Tuning a nanobody against a lipocalin-like protein from Salinimicrobium

The starting design is a 121-residue nanobody that meets its target, a lipocalin-like domain-containing protein from Salinimicrobium, with all three CDR loops and part of its framework. All structures and binding effects here come from computation rather than experiment.

Target sequence: MKKYLLLLAAFGLFLFSSCSEDDDGGETENSIVATWQLTAVNPTIPGWDLSACDENPEITFSTNGSADWTLYDSENNCAAVSSTGDWVKNSDGTYTITIPDVGEFDGTVNFSGANKFTFNTSVQTFPVVLTFEK

Starting nanobody: QVQLQESGGGLVQAGGSLRLSCAASGTKLSDYLNGWYRQAPGKEREFVAAIDSGGDTNYADSVKGRFTISRDNAKNTVYLQMNSLKPEDTAVYYCAVLIYDGGRFSNTAYWGQGTQVTVSS

Folding the sequences together gives this model.
């Protein structure tokens, strides 16, 4: 699977789209641009156990289209392991998030206030809801 | 070697019921996420139902209230009880299991060969 096919266009499209999530133009904005913790994975997926370490995985979405992921490796004393991926908000309003060595995730973002969102995506075609909180 | 074998398909009248079975070998289904999918001719395979290792279930909107997924851990078998069947439920039904393959966030899906369900009006 080719992981990073979209790198050239993401920068230009991201800046042009204004990253404000302003499809109605006058409303209070919610944006994924921030640092979030992954607090839930539904349904339970083997290998995605959030209780193995005290710290939840974290992801930081930046305006330049980067997605910086940190997880805590339960097999190595919960040592922090980080990698840098990419994200884009597509023209149809969906998001594509790409994390090296983990995968590419397409889906919809739904905010519950400014400090929480869910990402409805899939893992190997199984529907999965990821919950992110500040 | 993981092997999944579906059975229980067939021809049924609209409004009828069928129970599909998926027997597994080479893996313990209760450790993983199990699912049923279906594919009608000329259409993409679509999600139907899943049951996770904790026994929690979820369903596609089109089958909620009519279909029930369950698992018998002693028999290493997943079931799909299909009630109130409609002609649009006609498809090949596949069982699947999402197995943790030892890498960080690394999962592999294994599929059965499928069983045909035909609902006549």
């Amino acid at each position: 699977m080719k992981k990073y096919l979209l790198l050239l266009a993401a920068f230009g499209l991201f800046l042009f789209s204004s990253c404000s999530e302003d499809d109605d133009g006058g409303e209070t904005e919610n944006s994924i641009v921030a640092t979030w913790q992954l607090t839930a994975v539904n349904p339970t997926i083997p290998g995605w156990d959030l209780s193995a370490c005290d710290e939840n995985p974290e992801i930081t979405f930046s305006t330049n289209g980067s997605a910086d992921w940190t997880l805590y490796d339960s097999e190595n004393n919960c040592a922090a392991v980080s990698s840098t991926g990419d994200w884009v908000k597509n023209s149809d309003g969906t998001y594509t998030i790409t994390i090296p060595d983990v995968g590419e995730f397409d889906g919809t973002v739904n905010f519950s206030g400014a400090n929480k969102f869910t990402f409805n995506t899939s893992v190997q075609t199984f529907p999965v809801v990821l919950t992110f909180e500040k | 070697q993981v092997q999944l074998q579906e059975s229980g398909g067939g021809l049924v009248q609209a409004g009828g019921s069928l129970r599909l079975s998926c027997a597994a070998s080479g893996t313990k289904l209760s450790d993983y996420l199990n699912g049923w999918y279906r594919q009608a001719p000329g259409k993409e395979r679509e999600f139907v139902a899943a049951i996770d290792s904790g026994g929690d279930t979820n369903y596609a909107d089109s089958v909620k209230g009519r279909f029930t997924i369950s698992r018998d851990n002693a028999k290493n078998t997943v079931y799909l009880q299909m009630n109130s069947l409609k002609p649009e439920d006609t498809a090949v039904y596949y069982c699947a299991v999402l197995i943790y393959d030892g890498g960080r966030f690394s999962n592999t899906a294994y599929w059965g060969q499928g069983t045909q369900v035909t609902v006549s009006s």

Residues are numbered sequentially along each chain, not by an antibody scheme. The target's Phe126 sits among the nanobody's Leu33, Tyr37, Ala96 and Leu98. Nanobody Asp52 hydrogen-bonds to the backbone of target Thr44, while CDR3 reaches across the target's Pro46, Trp48, Leu71 and Val102. Every swap is made in the nanobody and judged against the parent, the best design so far.

What happens with Leu98His and Phe105Leu in CDR3? Result: the pair is predicted to destabilize the complex severely. In the parent, Leu98 lies against target Val123, Gln124 and Phe126, and Phe105 against Trp48, Leu71 and Val102. The new design has no reliable pose. Disturbing both largely nonpolar patches may be too much, but neither swap can be singled out.

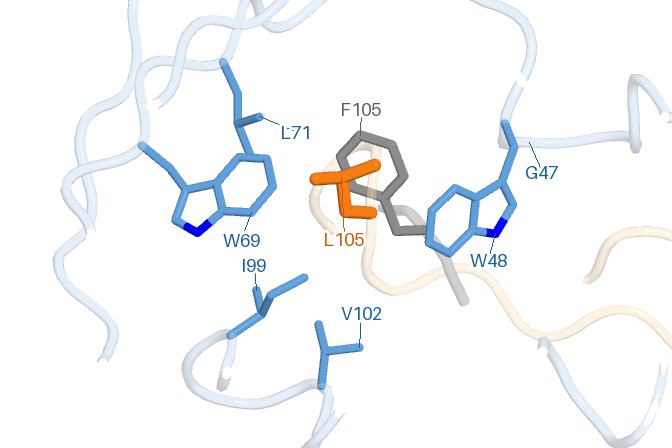
Phe105Leu near target Trp48, Leu71 and Val102, with the old side chain in gray, the new one in orange and target residues in blue. The close-ups each come from a single predicted structure, whose polar contacts are dashed; some don't hold up in repeat predictions, and the text doesn't count them.

How does Asn107His, also in CDR3, fare? Result: it is predicted to stabilize the complex. Asn107 hydrogen-bonds to target Trp48 and the Pro46 backbone. Histidine keeps the backbone bond and rests against Ile45, Pro46, Trp48 and Val123, although nanobody Phe105 loses touch with Trp48. A ring that can both pack and hydrogen-bond seems to suit this spot. This design becomes the parent.

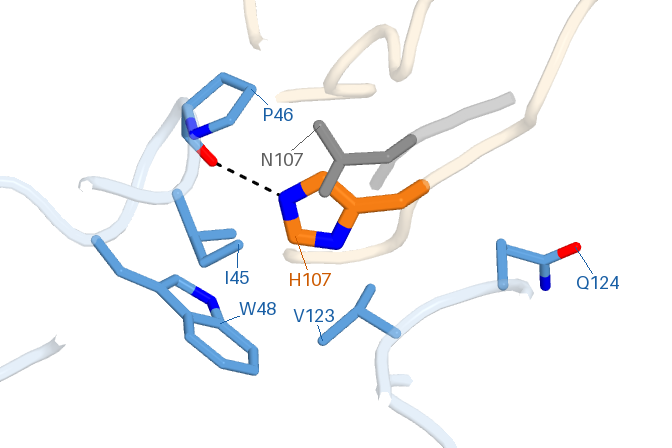
Asn107His among target Ile45, Pro46, Trp48 and Val123.

What about Tyr32Gln, Asn58Gln and Tyr100Arg, one in each CDR? Result: together they are predicted to stabilize the complex. Arg100 keeps tyrosine's contacts with target Pro46 and Gly47 and adds a salt bridge to Glu75. Gln58 reaches Pro43, which asparagine did not steadily do, while Gln32 only grazes the Pro46 that Tyr32 leaned on. Elsewhere, nanobody Arg104 and Phe105 gain contact with Trp48, and His107 leaves Val123. The charge pairing is a plausible contributor, though the credit is shared. All three carry forward.

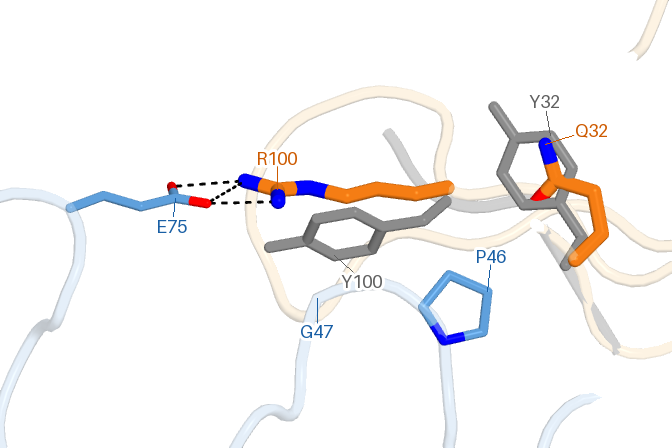
Tyr100Arg and Tyr32Gln near target Pro46, Gly47 and Glu75, with the old nanobody laid onto the new pose.

And Arg104Lys with Phe105Gln in CDR3? Result: the prediction is a more stable complex. Lys104 has no steady contact, giving up arginine's links to target Trp48, Asp73, Ser74 and Glu75. Gln105 still meets Leu71 and Val102, but not Trp48. Meanwhile nanobody Arg100 gains a salt bridge to Asp73, and His107 returns to Val123. Perhaps one arginine serves the acidic patch better than two competing ones. Both swaps join the parent.

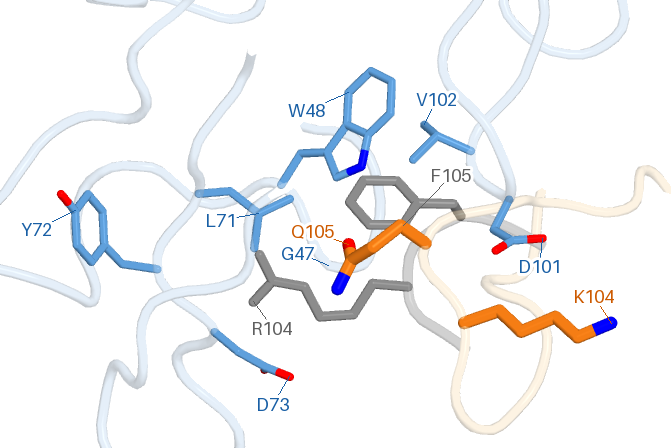
Phe105Gln and Arg104Lys near target Trp48, Leu71, Asp73 and Val102.

What do Ala96Ile, Val97Glu and Leu98Gln do at the base of CDR3? Result: they are predicted to destabilize the complex greatly. In the parent, Ala96 touches target Phe126, Val97 skims it, and Leu98 spans Ile45, Val123, Gln124 and Phe126. No trustworthy pose emerges afterward. Added bulk, charge and polarity could each be unwelcome around this greasy patch.

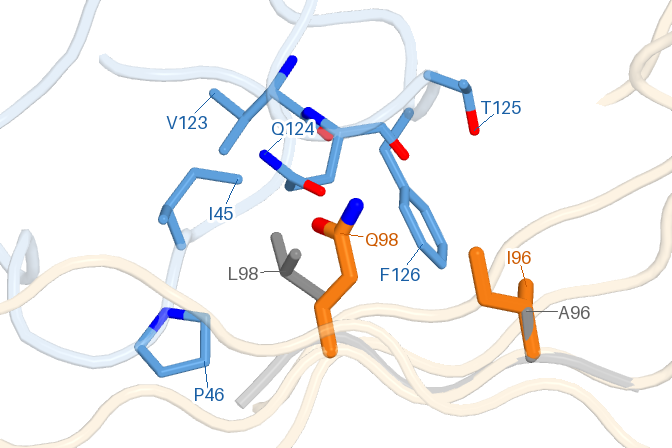
Leu98Gln and Ala96Ile near target Ile45, Val123 and Phe126, with the variant laid onto the parent's pose.

What does Gly35Ala in CDR1 do? Result: a large predicted destabilization. Gly35 hardly meets target Phe126, whereas alanine presses against it. Nanobody Tyr37 loses its hydrogen bonds and packing with Thr125 and shifts to Pro127, while Leu33 picks up Pro46. The space glycine leaves appears to let Phe126 seat properly, so even an added methyl group is costly.

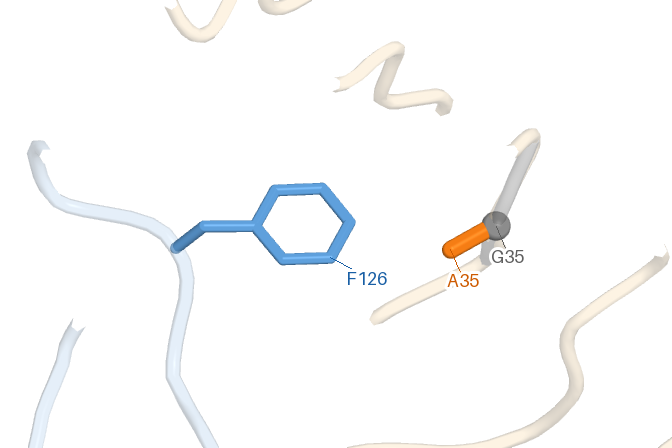
Gly35Ala beside target Phe126, with the old nanobody laid onto the new pose.

How about Gly35Arg at the same position? Result: this too is predicted to destabilize the complex sharply, and the design finds no dependable pose. A long, charged side chain probably cannot fit where glycine just clears target Phe126.

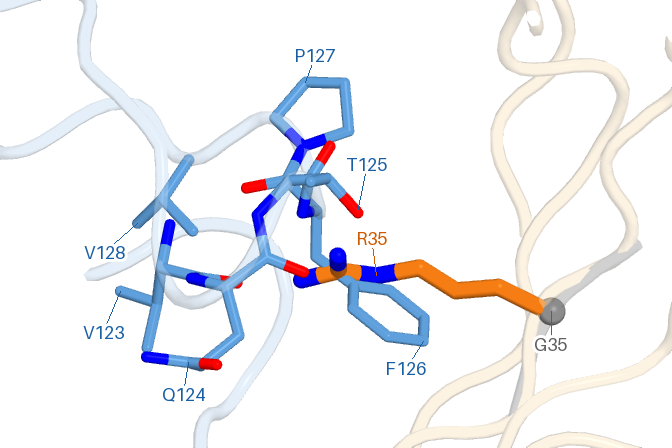
Gly35Arg near target Thr125, Phe126 and Pro127, with the variant laid onto the parent's pose.

What comes of Arg100Trp in CDR3? Result: the complex is predicted to be less stable. Tryptophan covers target Pro46 and Gly47 but cannot form arginine's salt bridges to Asp73 and Glu75. Nanobody Gln105 also lets go of Leu71 and Val102, and His107 stops packing against Pro46. Charge seems more useful here than a broad ring.

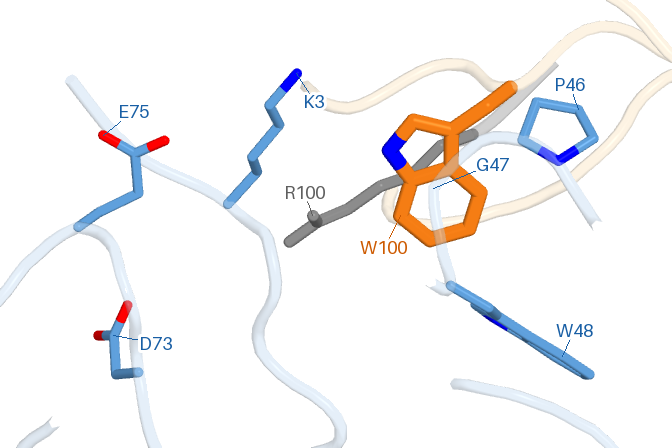
Arg100Trp near target Pro46, Gly47, Asp73 and Glu75.

How do Asp31Phe, Arg100Asn and His107Tyr fare together? Result: they are predicted to destabilize the complex heavily. CDR1 position 31 only brushes target Pro46, before and after. Asn100 loses the salt bridges and most of its contact with Pro46. Tyr107 hydrogen-bonds to Trp48 and the Pro46 backbone but no longer nestles against Ile45 or Trp48, and nanobody Gln105 leaves Leu71. Both CDR3 swaps are plausible causes.

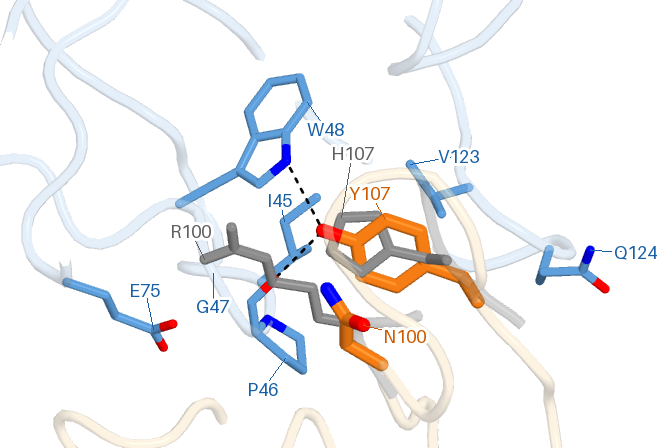
His107Tyr and Arg100Asn near target Ile45, Pro46, Trp48 and Glu75.

What about Asn34Arg, Ala96Val and Arg100Ser? Result: again, strong destabilization is predicted. CDR1 position 34 stays at the fringe of target Phe126, and Val96 touches that ring as alanine did. Ser100 keeps Pro46 but forfeits the salt bridges. Nanobody Ala50 gains contact with Phe126 as Tyr37 loses its packing there, and Gln105 leaves Leu71. Lost charge and a reshaped pocket may both matter.

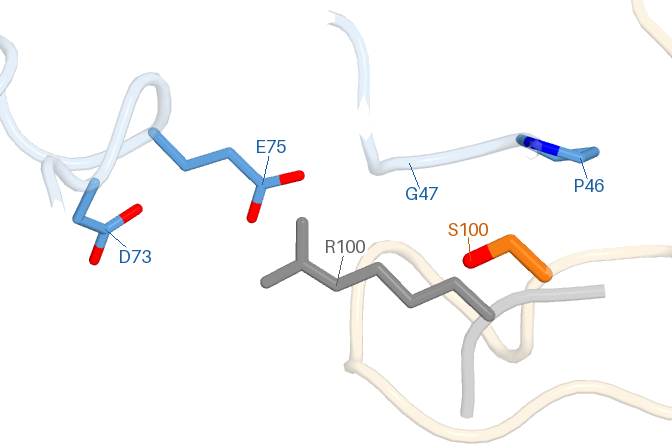
Arg100Ser near target Pro46, Asp73 and Glu75.

What follows from Asp31Arg and Gln32Arg in CDR1, with Thr108Ile in CDR3? Result: the trio is predicted to destabilize the complex. Positions 31 and 32 still only graze target Pro46, and position 108 still skims Gln124. Arg31 approaches Glu75 without forming a salt bridge. These faint contacts do not explain the decline.

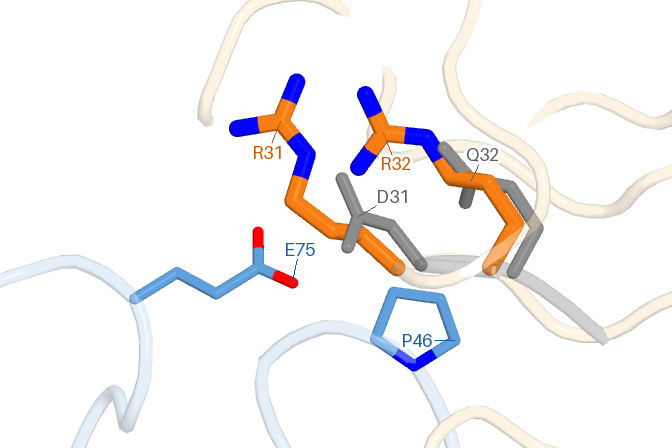
Asp31Arg and Gln32Arg near target Pro46 and Glu75.

How do Gln58Leu in CDR2 and Leu98Ile in CDR3 do? Result: predicted stability falls. Position 58 trades target Pro43 for Pro127. Ile98 keeps Val123, Gln124 and Phe126 but misses Ile45, and nanobody His107 loses Trp48. New contacts from nanobody Ala50 to Phe126 and Asp52 to Thr44 do not compensate. Isoleucine's earlier branch may fit less well, though neither swap is tested alone.

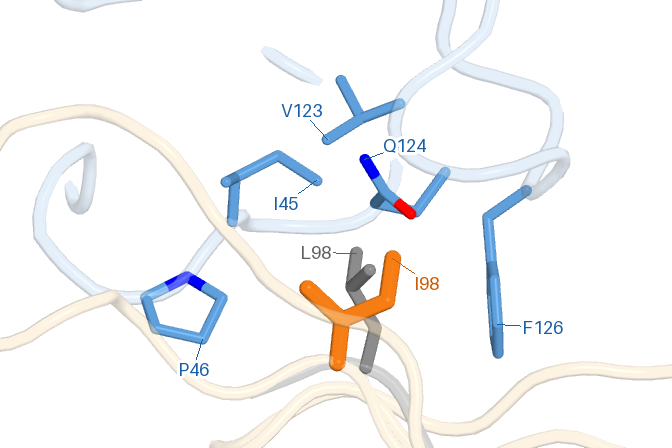
Leu98Ile among target Ile45, Val123, Gln124 and Phe126.

And Val97Ile with Arg100Gly in CDR3? Result: they are predicted to destabilize the complex. Position 97 remains marginal to target Phe126, while Gly100 drops both salt bridges and scarcely reaches Pro46. Losing arginine is the likelier cause, in line with the other swaps there.

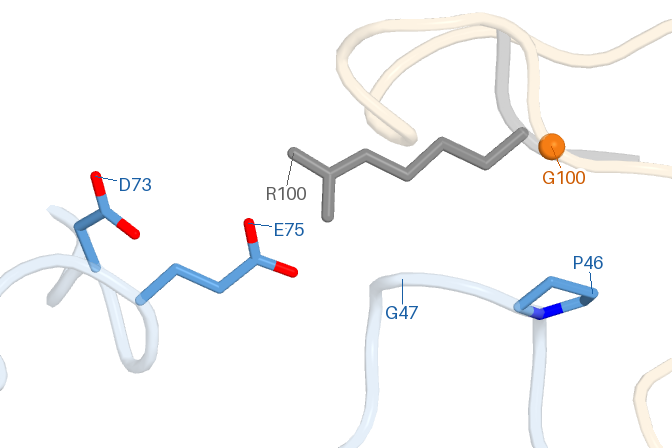
Arg100Gly near target Pro46, Asp73 and Glu75.

What does Ala50Tyr in CDR2 bring? Result: predicted stability is essentially unchanged. Alanine hardly reaches target Phe126, while tyrosine lies against Pro43, Phe126 and Pro127. There appears to be room for a ring, but more contact brings no clear gain, so the parent keeps alanine.

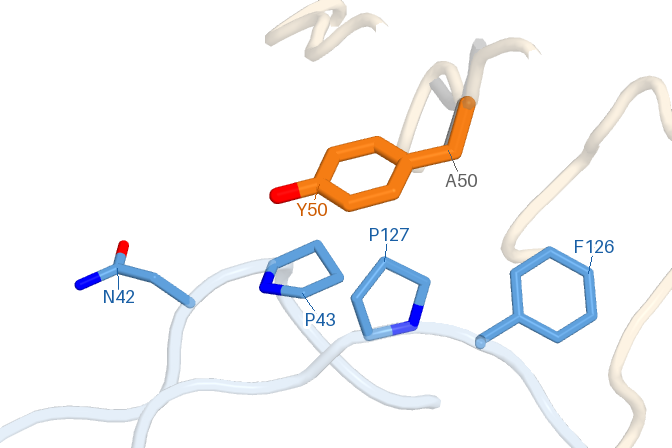
Ala50Tyr beside target Pro43, Phe126 and Pro127.

What about Leu33Asn in CDR1 with Ser106Arg in CDR3? Result: the pair is predicted to destabilize the complex markedly. Leu33 bridges target Pro43 and Phe126, whereas asparagine turns to Pro46 and the Thr44 backbone. Position 106 moves from Val102 to Asp101, and nanobody Arg100 loses its bridge to Asp73. The new hydrogen bond to Thr44 may be poor payment for the lost nonpolar cover, but either swap could be responsible.

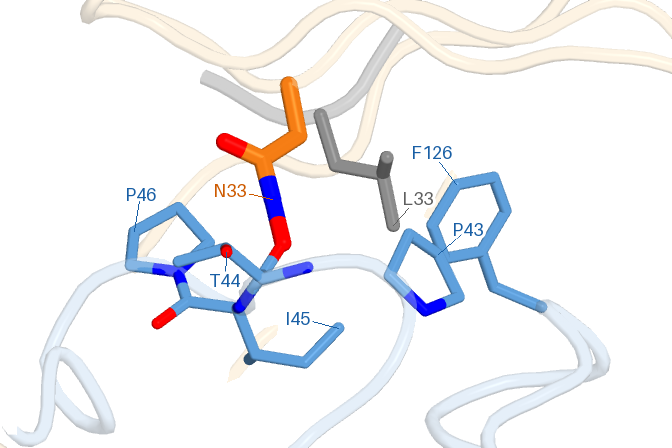
Leu33Asn near target Pro43, Thr44, Pro46 and Phe126.

How does Gly35Lys fare? Result: it is predicted to destabilize the complex greatly, leaving no credible pose. With alanine and arginine also faring badly, the likely problem is having any side chain so close to target Phe126.

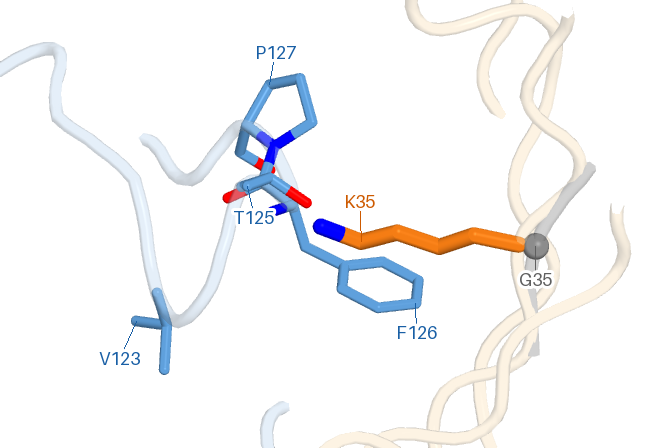
Gly35Lys near target Val123, Thr125 and Phe126, with the variant laid onto the parent's pose.

What happens with Asp52Leu in CDR2? Result: a steep drop in predicted stability. Leucine still touches target Thr44, but cannot keep aspartate's hydrogen bond to its backbone and loses Pro43. Farther off, nanobody Tyr37 loses its side-chain bond to Thr125 and gains Pro127, Arg100 loses Asp73, and Gln105 leaves Leu71. These scattered changes suggest that Asp52 helps hold the whole pose.

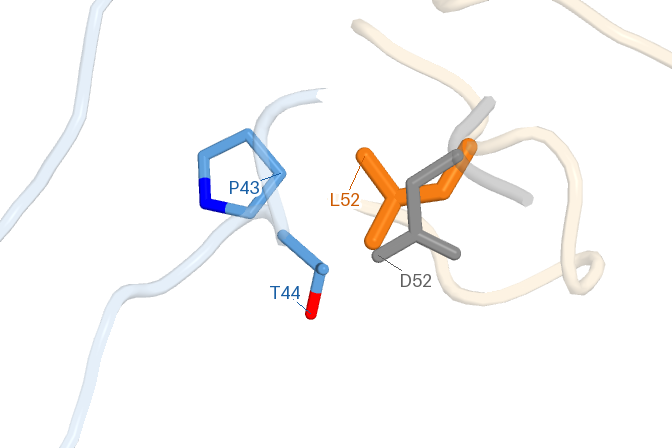
Asp52Leu beside target Pro43 and Thr44.

What does His107Phe do in CDR3? Result: it is predicted to destabilize the complex. Phenylalanine meets the same target Ile45, Pro46, Trp48 and Val123, but cannot hydrogen-bond to the Pro46 backbone, and nanobody Leu98 slips off Ile45. Packing alone seems insufficient here.

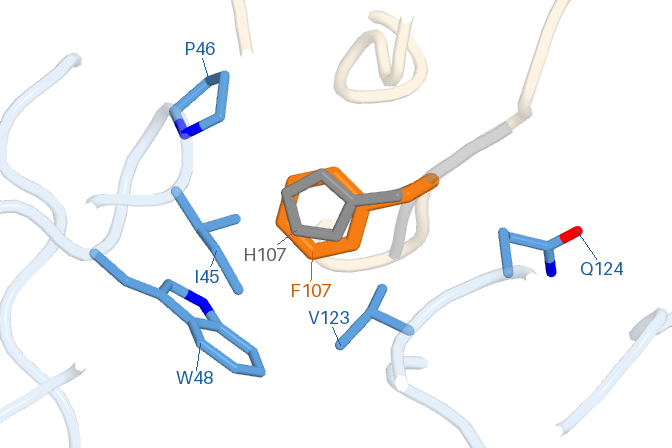
His107Phe among target Ile45, Pro46, Trp48 and Val123, with the old nanobody laid onto the new pose.

The best design overall carries Tyr32Gln, Asn58Gln, Tyr100Arg, Arg104Lys, Phe105Gln and Asn107His. It is predicted to form a far more stable complex than the starting design, and its interface is modelled with confidence.

Final nanobody: QVQLQESGGGLVQAGGSLRLSCAASGTKLSDQLNGWYRQAPGKEREFVAAIDSGGDTQYADSVKGRFTISRDNAKNTVYLQMNSLKPEDTAVYYCAVLIRDGGKQSHTAYWGQGTQVTVSS

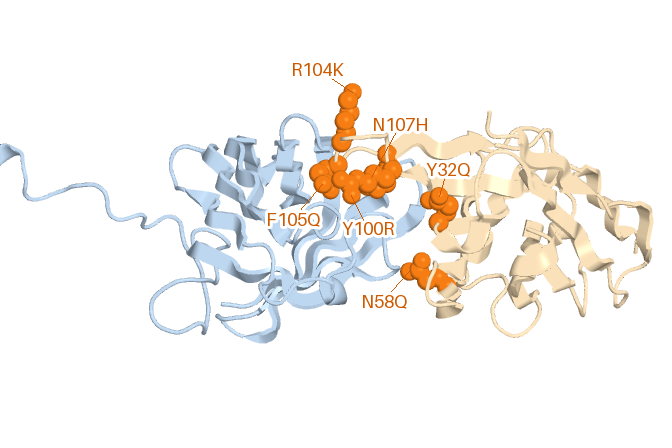
The whole final complex, with the target in pale blue, the nanobody in pale orange and the side chains that differ from the start as orange spheres.

So what does this target want? The predictions favor a snug, mostly nonpolar pocket for its Phe126, built from nanobody Leu33, Tyr37, Ala96 and Leu98, with Gly35 leaving room. Tyr37 also hydrogen-bonds to target Thr125, and Phe47 rests on Pro127. Along the target's Pro43 to Trp48 stretch, they favor side chains that both pack and bond to the backbone, as nanobody Asp52 and His107 do. They favor arginine at nanobody position 100, facing target Asp73 and Glu75, while glutamine at 105 is enough to cover Leu71 and Val102.

The predictions argue against adding a side chain at nanobody position 35, putting purely nonpolar residues at 52 or 107, or removing the charge at 100. Designs with polar swaps at 33 or 98 also fare badly, though always alongside other changes, and extra bulk at 50 earns no clear benefit.